# Side-chain replacements in a minibinder against a Methanobrevibacter regulator

The target was a helix-turn-helix transcriptional regulator from Methanobrevibacter sp.

Target sequence: MNDEITSTMEELNFLFRKKWTICVLTDLHLGSKHFQDFNNNLPEISTKVLHQTLNELEEAGLIDKKVIQDKPKTTEYALTEKGRLSKNFIKEYYGYIASISSNSSDEEEILKRIMEL

Starting binder sequence: DDRRRRRRRRRLIDLNFDFTAILTGFLDFILEQLRAAERNGSLNDDALDRIASAARDRFGRALEGLPDRVRRRFQRLIRGLYDFIRALRRRR

This is the structural model for those sequences.
Amino acid sequence: MNDEITSTMEELNFLFRKKWTICVLTDLHLGSKHFQDFNNNLPEISTKVLHQTLNELEEAGLIDKKVIQDKPKTTEYALTEKGRLSKNFIKEYYGYIASISSNSSDEEEILKRIMEL
Amino acid sequence: DDRRRRRRRRRLIDLNFDFTAILTGFLDFILEQLRAAERNGSLNDDALDRIASAARDRFGRALEGLPDRVRRRFQRLIRGLYDFIRALRRRR
């Protein structure tokens, strides 16, 4: 009956304690759709770890992977309805981080984009 | 522009890593409380509210030495996570 709430929390705990989860999920909210978009925006993530992170988000039902064209093969990653529910949490997450760290000019631009979600 | 693009990419990663320990501790606390409520047969909507309140109290005390704006931001983050969990539960 209500074993689902503990299971949901276990999935979130597993996902959000991982290093790249919030970065990749945030990048989807900011408009990334193709694997190369994530590489361009998150250049320090390895290809292997990016694949793993996207697969884990898909397994949790937060994103979908769709082939939108066969020639050339074009794959899009997109937030599901469940994944879009993370928007406000992500905004509060980065709002809190900004409040406990020195805000350099380096951080202002991306934080503005996140806050405008 | 190239300077800011390069800085943005590196800084986003750094921001996430700096916060990981706090988020991990918060998530672990919530999960432990949910498991305890499940064991006691008291897991319901009221249990979620009690657990969210307990998390705010526990982690609010850890923040007592910080400016009011930081504490308010933390309270908002707790509410945001709680709302996200509740919204996911309702989709099930």
């Amino acid at each position: 009956m209500n074993d689902e709430i503990t299971s949901t929390m276990e999935e979130l705990n597993f996902l959000f304690r991982k290093k790249w989860t919030i970065c990749v999920l945030t990048d989807l909210h900011l408009g990334s759709k193709h694997f190369q978009d994530f590489n361009n925006n998150l250049p320090e993530i390895s290809t292997k770890v990016l694949h793993q992170t996207l697969n884990e988000l898909e397994e949790a039902g937060l994103i979908d992977k769709k082939v939108i064209q066969d020639k050339p093969k074009t794959t899009e990653y997109a937030l599901t309805e469940k994944g879009r529910l993370s928007k406000n949490f992500i905004k509060e997450y980065y709002g809190y981080i900004a409040s406990i760290s020195s805000n350099s000019s380096d951080e202002e631009e991306i934080l503005k984009r996140i806050m405008e979600l | 522009d190239d300077r800011r693009r390069r800085r943005r990419r590196r800084r986003l990663i750094d921001l996430n890593f700096d916060f990981t320990a706090i988020l991990t501790g918060f998530l672990d606390f919530i999960l432990e409380q949910l498991r305890a409520a499940e064991r006691n047969g008291s897991l319901n909507d009221d249990a979620l509210d009690r657990i969210a309140s307990a998390a705010r109290d526990r982690f609010g005390r850890a923040l007592e030495g910080l400016p009011d704006r930081v504490r308010r931001r933390f309270q908002r983050l707790i509410r945001g996570l709680y709302d996200f969990i509740r919204a996911l539960r309702r989709r099930r």

All structures and binding outcomes here were predicted by computer, and none was measured.

## 1. R7Q and R73Q

In the starting binder, Arg7 had no steady partner, while Arg73 lay against target Gly95, Tyr96 and Ser99. The prediction was essentially unchanged binding, so the starting design remained the current lead. Gln73 kept the same neighbours and Gln7 stayed free, suggesting that neither charge was essential.

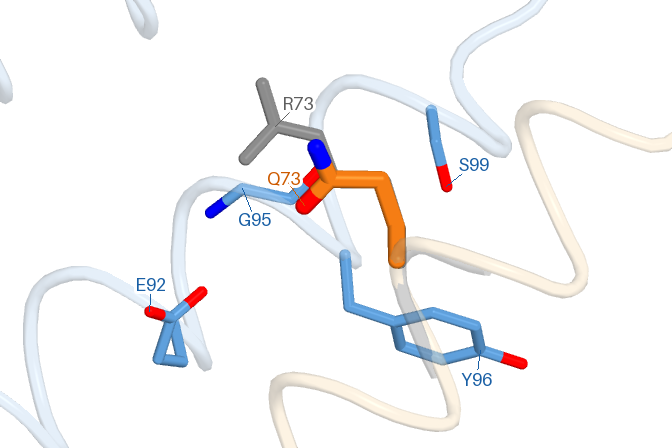
R73Q, with the old side chain in gray, the new in orange, and target Glu92, Gly95, Tyr96 and Ser99 in blue. In every panel, a dashed line is a polar contact in that particular model; the text counts only contacts that most of the models share.

## 2. R76M, L77M and L88R

On the binder's third helix, Arg76 formed a salt bridge with target Glu92, Leu77 met Glu92 and the aromatic Phe89, Tyr93 and Tyr96, and Leu88 touched Thr8, Leu12 and Lys82. The modelled effect was a probable impairment. Met77 preserved its contacts, but Met76 lost the bridge, and Arg88 left target Leu12 and Lys82 to pair with Glu11. The new ion pair may not have repaid those losses.

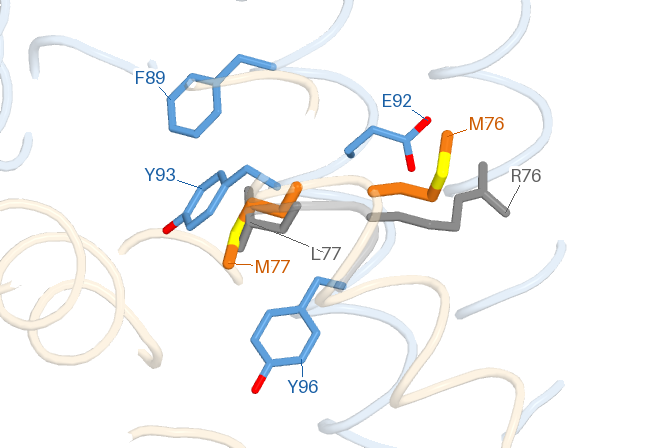
L77M and R76M beside target Phe89, Glu92, Tyr93 and Tyr96.

## 3. N16V and F84L

Binder Asn16, in the first helix, touched target Cys23 and hydrogen-bonded to Tyr93 and the Lys19 backbone. Binder Phe84 lay among target Leu12, Phe16, Leu85, Ser86 and Phe89. The pair merited attention for improving predicted binding, and became the current lead. Val16 nestled against target Ile22, Cys23, Tyr93 and Tyr94, while Leu84 retained the hydrophobic partners of phenylalanine. Valine plausibly suited its largely nonpolar surroundings, although neither replacement was tested alone.

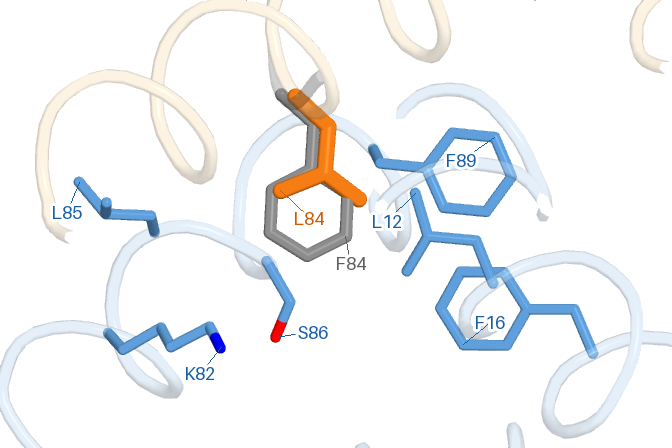
F84L among target Leu12, Phe16, Leu85, Ser86 and Phe89.

## 4. L77H and L84A

Binder Leu77 covered the target's aromatic patch, and Leu84 contacted target Leu12, Phe16, Leu85 and Phe89. The variant was predicted to bind far worse. It could not be placed reliably, leaving its contacts unknown. A polar histidine and a much shorter alanine probably undermined hydrophobic packing around target Phe89.

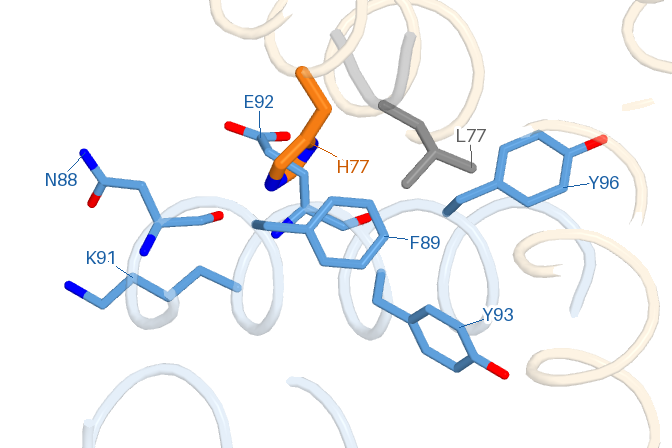
L77H, overlaid on the earlier design's pose, near target Phe89, Glu92, Tyr93 and Tyr96.

## 5. L15F, R76F and L77F

Binder Leu15 touched target Asp106 and Ile110, Arg76 paired with Glu92, and Leu77 occupied the aromatic patch. Computed binding weakened relative to the current lead. Phe15 added target Ile97, but Phe76 only grazed Glu92, and Phe77 lost Glu92 and Tyr96. The missing salt bridge or a poorly fitting rigid ring could have been responsible.

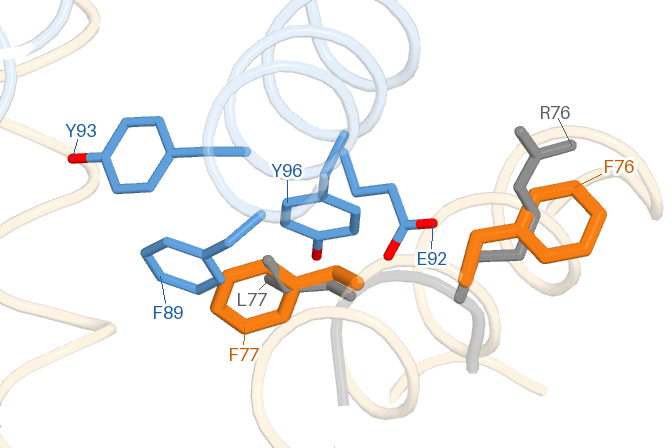
L77F and R76F with target Phe89, Glu92, Tyr93 and Tyr96.

## 6. R11D and I30R

In the binder's first helix, Arg11 formed a salt bridge with target Asp106, and Ile30 rested on Met9. The variant was expected to bind far less avidly than the current lead. Asp11 sat near the similarly charged target Glu107, and Arg30 found no lasting partner. Repulsion and lost nonpolar contact probably compounded each other.

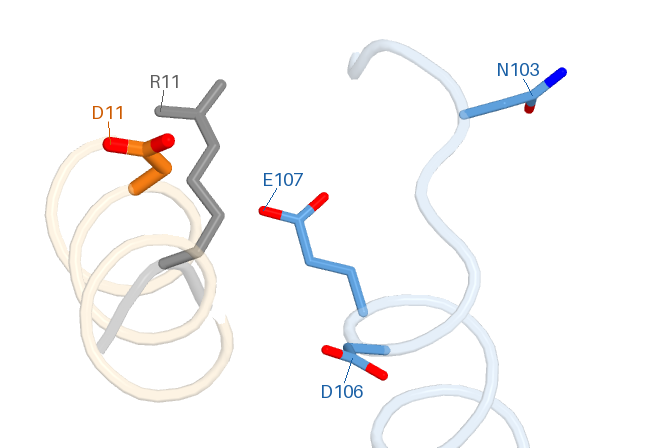
R11D near target Asn103, Asp106 and Glu107.

## 7. L34S and R89A

Binder Leu34 touched Ile5 and Met9 near the target's amino terminus, and binder Arg89 touched Glu4 and Ile5. The prediction was enhanced binding, and both replacements were carried forward. Ser34 kept target Met9 and hydrogen-bonded to Thr6, while Ala89 retained the arginine's partners. Small side chains apparently sufficed here, and the new hydrogen bond may have helped, though distant contacts also shifted.

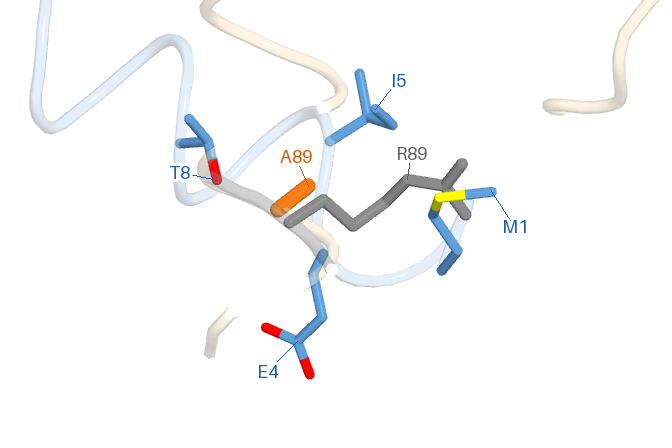
R89A beside target Met1, Glu4, Ile5 and Thr8.

## 8. L23F and L81Y

Binder Leu23 contacted target Phe16 and Tyr93, and Leu81 contacted Phe89. In the model, these replacements made little difference, and the current lead stood. Phe23 exchanged target Phe16 for Phe89, while Tyr81 additionally reached Leu12 and Phe16 and hydrogen-bonded to Asn13 and nearby backbone. The cost of burying a hydroxyl may have offset the added contacts.

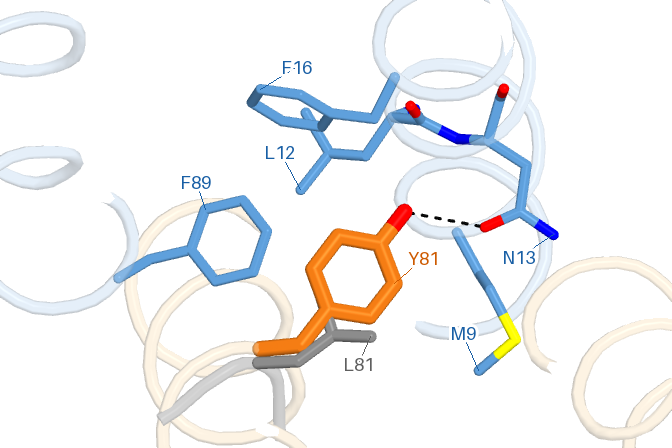
L81Y among target Met9, Leu12, Asn13, Phe16 and Phe89.

## 9. T20L, L27A and N40R

Along the binder's first helix, Thr20 touched target Arg17, Leu27 touched Asn13 and Phe16, and Asn40 had no regular partner. The combination merited attention for impairing predicted binding. Leu20 moved to target Lys19 and bonded through its backbone to Tyr93, Ala27 made only a backbone hydrogen bond to Asn13, and Arg40 remained free. Lost packing at position 27 seemed the likeliest cause.

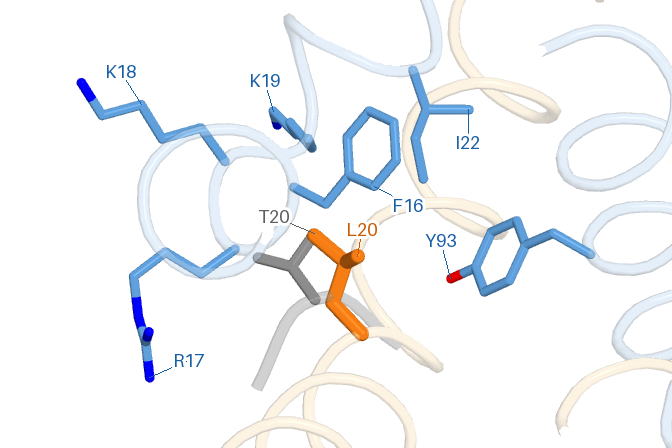
T20L near target Phe16, Arg17, Lys19 and Tyr93.

## 10. V16K and R76F

Binder Val16 sat against target Ile22, Cys23, Tyr93 and Tyr94, and Arg76 against Glu92. The variant bound worse in the prediction. Lys16 kept a backbone hydrogen bond to target Tyr93 but no longer packed against it or Ile22, and Phe76 again scarcely reached Glu92. A charge probably fitted the nonpolar site poorly, although R76F may have shared the blame.

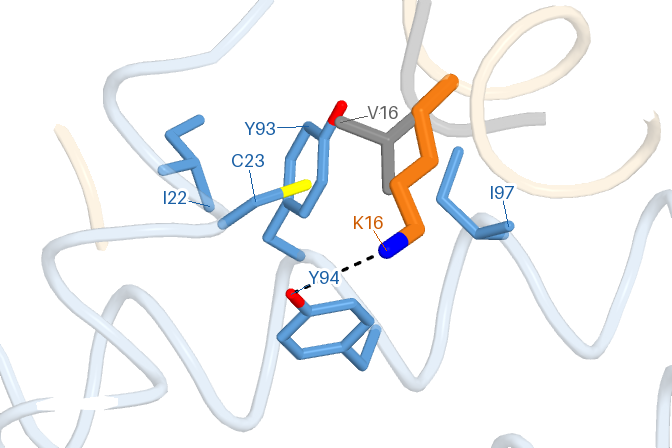
V16K among target Ile22, Cys23, Tyr93, Tyr94 and Ile97.

## 11. T20I and L84F

Binder Thr20 touched target Arg17, while Leu84 lay among Leu12, Phe16, Leu85, Ser86 and Phe89. Computed binding was about level with the current lead, which was retained. Ile20 made the contacts seen for leucine in round 9, and Phe84 kept every partner. Position 84 therefore appeared to accept either large hydrophobic residue.

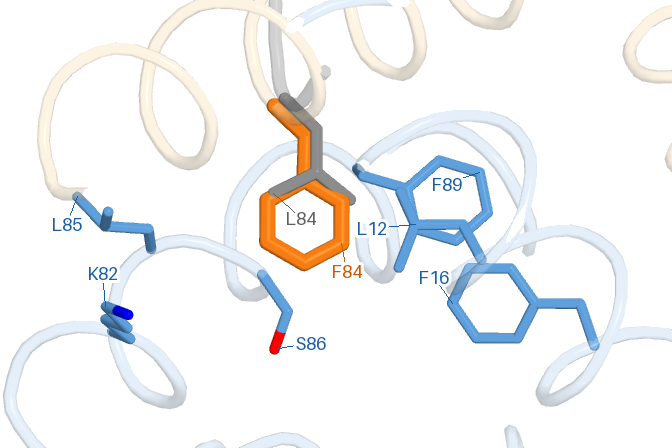
L84F with target Leu12, Phe16, Leu85, Ser86 and Phe89.

## 12. L31V, E38L and L84K

Binder Leu31 touched target Glu10, Glu38 hydrogen-bonded to Thr6, and Leu84 filled its hydrophobic site. The variant was expected to bind much less avidly than the current lead. No dependable arrangement of the complex emerged. Burying a lysine charge at position 84 was a plausible cause, but could not be separated from the other replacements.

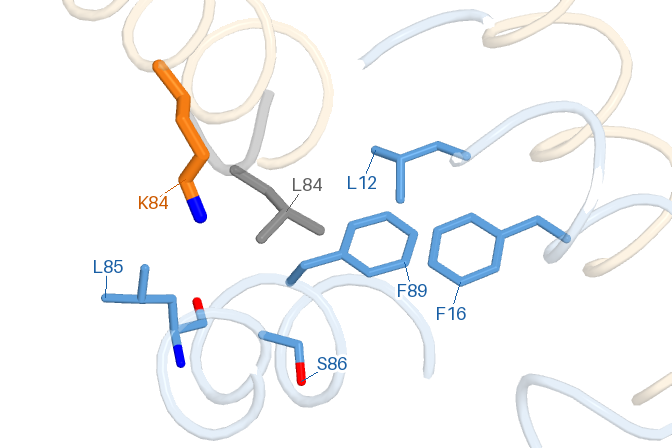
L84K, overlaid on the earlier design's pose, among target Leu12, Phe16, Leu85 and Phe89.

## 13. F19V, E38R and I85V

Binder Phe19 contacted target Tyr93, Tyr96 and Ile97, Glu38 bonded to Thr6, and Ile85 met Ile5, Thr8 and Met9. The prediction was stronger binding, making this variant the current lead. Both valines preserved their predecessors' partners, while Arg38 kept the hydrogen bond and added a salt bridge to target Asp3. Binder Leu15 also gained target Ile100, and Thr20 gained Phe16 and Tyr93. Better charge pairing and a closer fit may both have contributed.

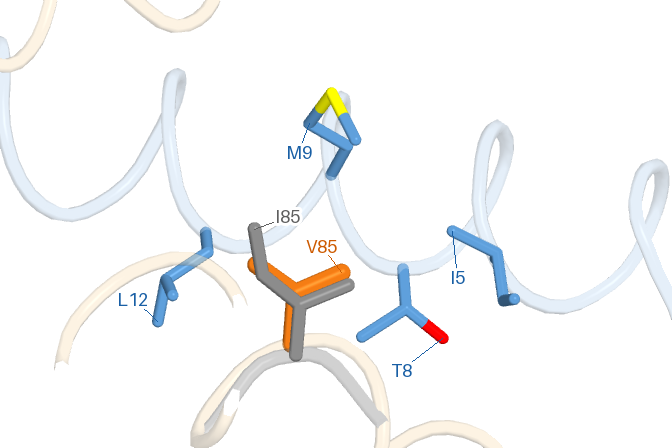
I85V beside target Ile5, Thr8, Met9 and Leu12.

## 14. R8Q and L48H

Binder Arg8 only brushed target Glu107, while Leu48, in the second helix, rested on target Asn2, Ile5 and Thr6. The modelled result was a probable loss of affinity. Gln8 contacted target Glu107 and bonded to Ser104. His48 touched target Met1 and Asn2 and bonded to Thr6, but left Ile5. Polar contacts perhaps substituted poorly for that hydrophobic one.

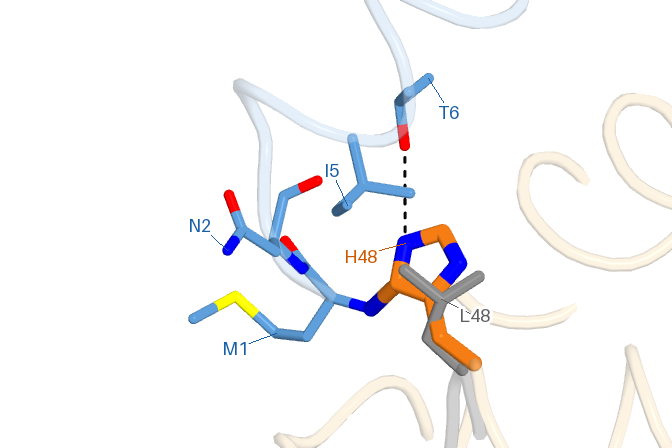
L48H near target Met1, Asn2, Ile5 and Thr6.

## 15. D45L and V85A

Binder Asp45 hydrogen-bonded to target Asn2, and Val85 touched Ile5, Thr8 and Met9. The pair was of interest for leaving predicted binding about the same, and was not adopted. Leu45 and Ala85 both made only glancing contact. This suggested that neither the bonds to target Asn2 nor snug packing at binder position 85 was indispensable.

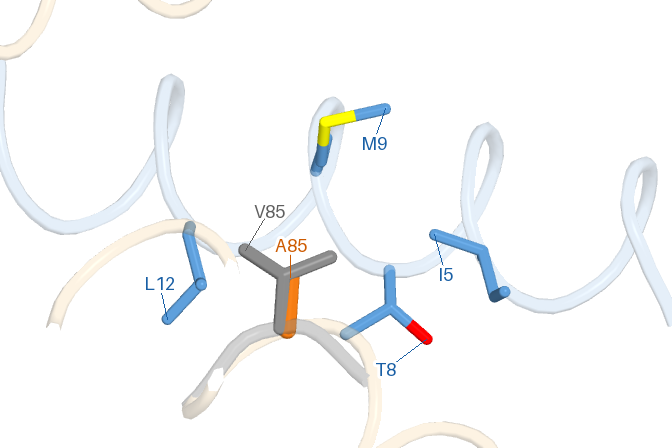
V85A with target Ile5, Thr8, Met9 and Leu12.

## 16. R8A, V70S and V85L

Binder Arg8 grazed target Glu107, Val70 touched Ser99 and Ile100, and Val85 touched Ile5, Thr8 and Met9. The variant was predicted to bind worse. Ala8 met target Asp106 and Glu107, Ser70 hydrogen-bonded to Ser99 but lost Ile100, and Leu85 shifted from Ile5 to Leu12. Reduced packing against these target isoleucines may have explained the decline.

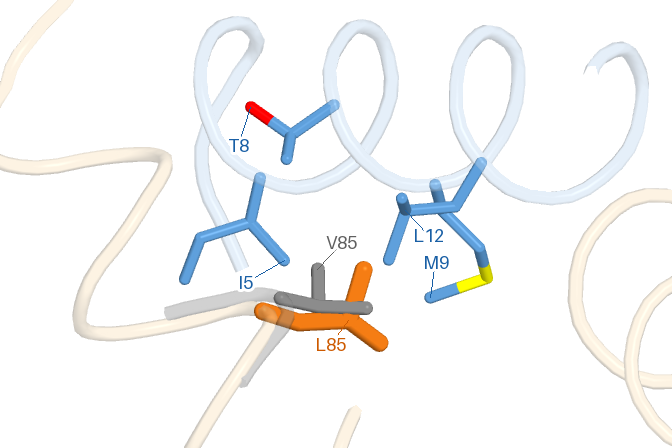
V85L beside target Ile5, Thr8, Met9 and Leu12.

## 17. F17Y, L48V and L88D

Binder Phe17 lay on target Lys19 and Trp20, Leu48 on Asn2, Ile5 and Thr6, and Leu88 on Thr8, Leu12 and Lys82. Computed binding weakened greatly relative to the current lead. Tyr17 lost target Trp20, Val48 had no consistent contact, and Asp88 formed a salt bridge with Lys82 but lost Leu12. As in round 2, a new ion pair apparently could not make up for lost packing.

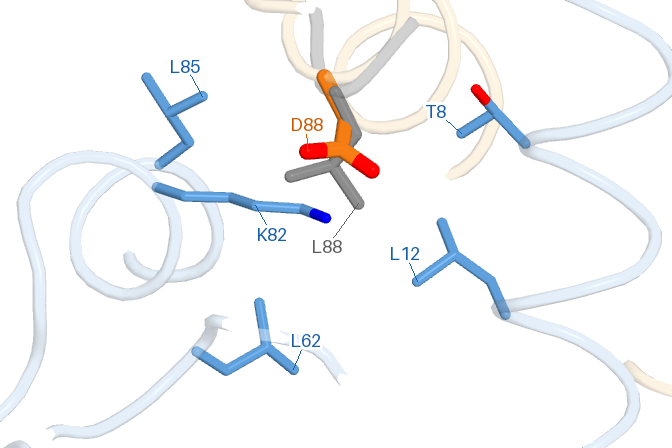
L88D among target Thr8, Leu12, Leu62, Lys82 and Leu85.

## 18. L27F and L31H

Binder Leu27 contacted target Met9 and Asn13, and Leu31 contacted Thr6, Met9 and Glu10. The variant was expected to bind far less avidly than the current lead. Phe27 added target Leu12, whereas His31 hydrogen-bonded to Glu10 and lost Thr6 and Met9. The rings may have disturbed the helix's seating, but the contacts did not fully explain so large a drop.

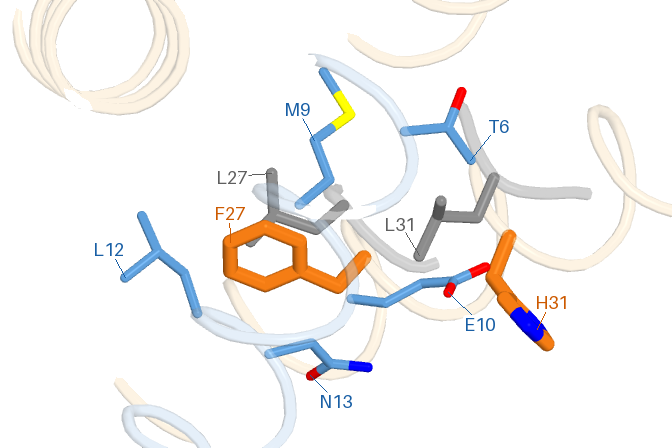
L27F and L31H with target Thr6, Met9, Glu10, Leu12 and Asn13.

## The resulting design and the target's preferences

The best design came from round 13 and was predicted to bind far better than the start, with a confidently modelled interface. It carried N16V, F19V, L34S, E38R, F84L, I85V and R89A.

Final binder sequence: DDRRRRRRRRRLIDLVFDVTAILTGFLDFILEQSRAARRNGSLNDDALDRIASAARDRFGRALEGLPDRVRRRFQRLIRGLYDLVRALARRR

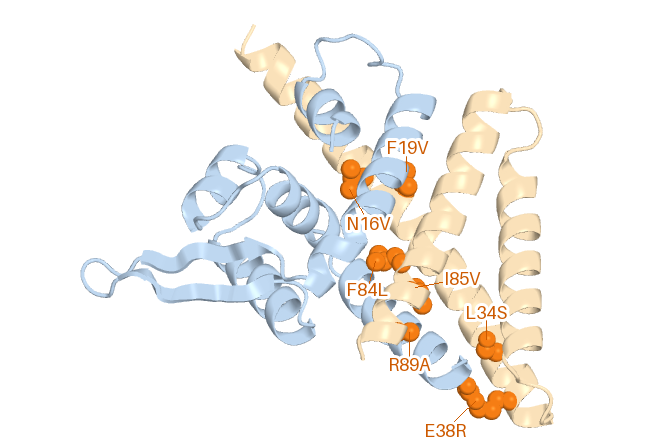
The final complex, with the target pale blue, the binder pale orange and side chains that differ from the start as orange spheres.

Because replacements always came in groups, individual preferences remained inferences. The predictions favored a hydrophobic face across the binder's first and third helices. Valines at 16 and 19 and leucine at 77 surrounded target Tyr93, while leucine or phenylalanine at 84 met target Leu12, Leu85 and Phe89. Binder Leu27, Ile30 and Leu31 covered target Met9, and binder Phe17, Leu48 and Leu88 covered target Trp20, Ile5 and Leu12, respectively.

At the margins, the predictions favored arginines at 38 and 76, opposite target Asp3 and Glu92, and accepted small residues at 34, 85 and 89. They disfavored designs with charges at 16, 30, 84 or 88, an acid at 11, histidine at 31, 48 or 77, phenylalanine at 76, or shortened side chains at 27, 48 or 84. Overall, they favored preserving well-fitted nonpolar packing over trading it for extra polar bonds.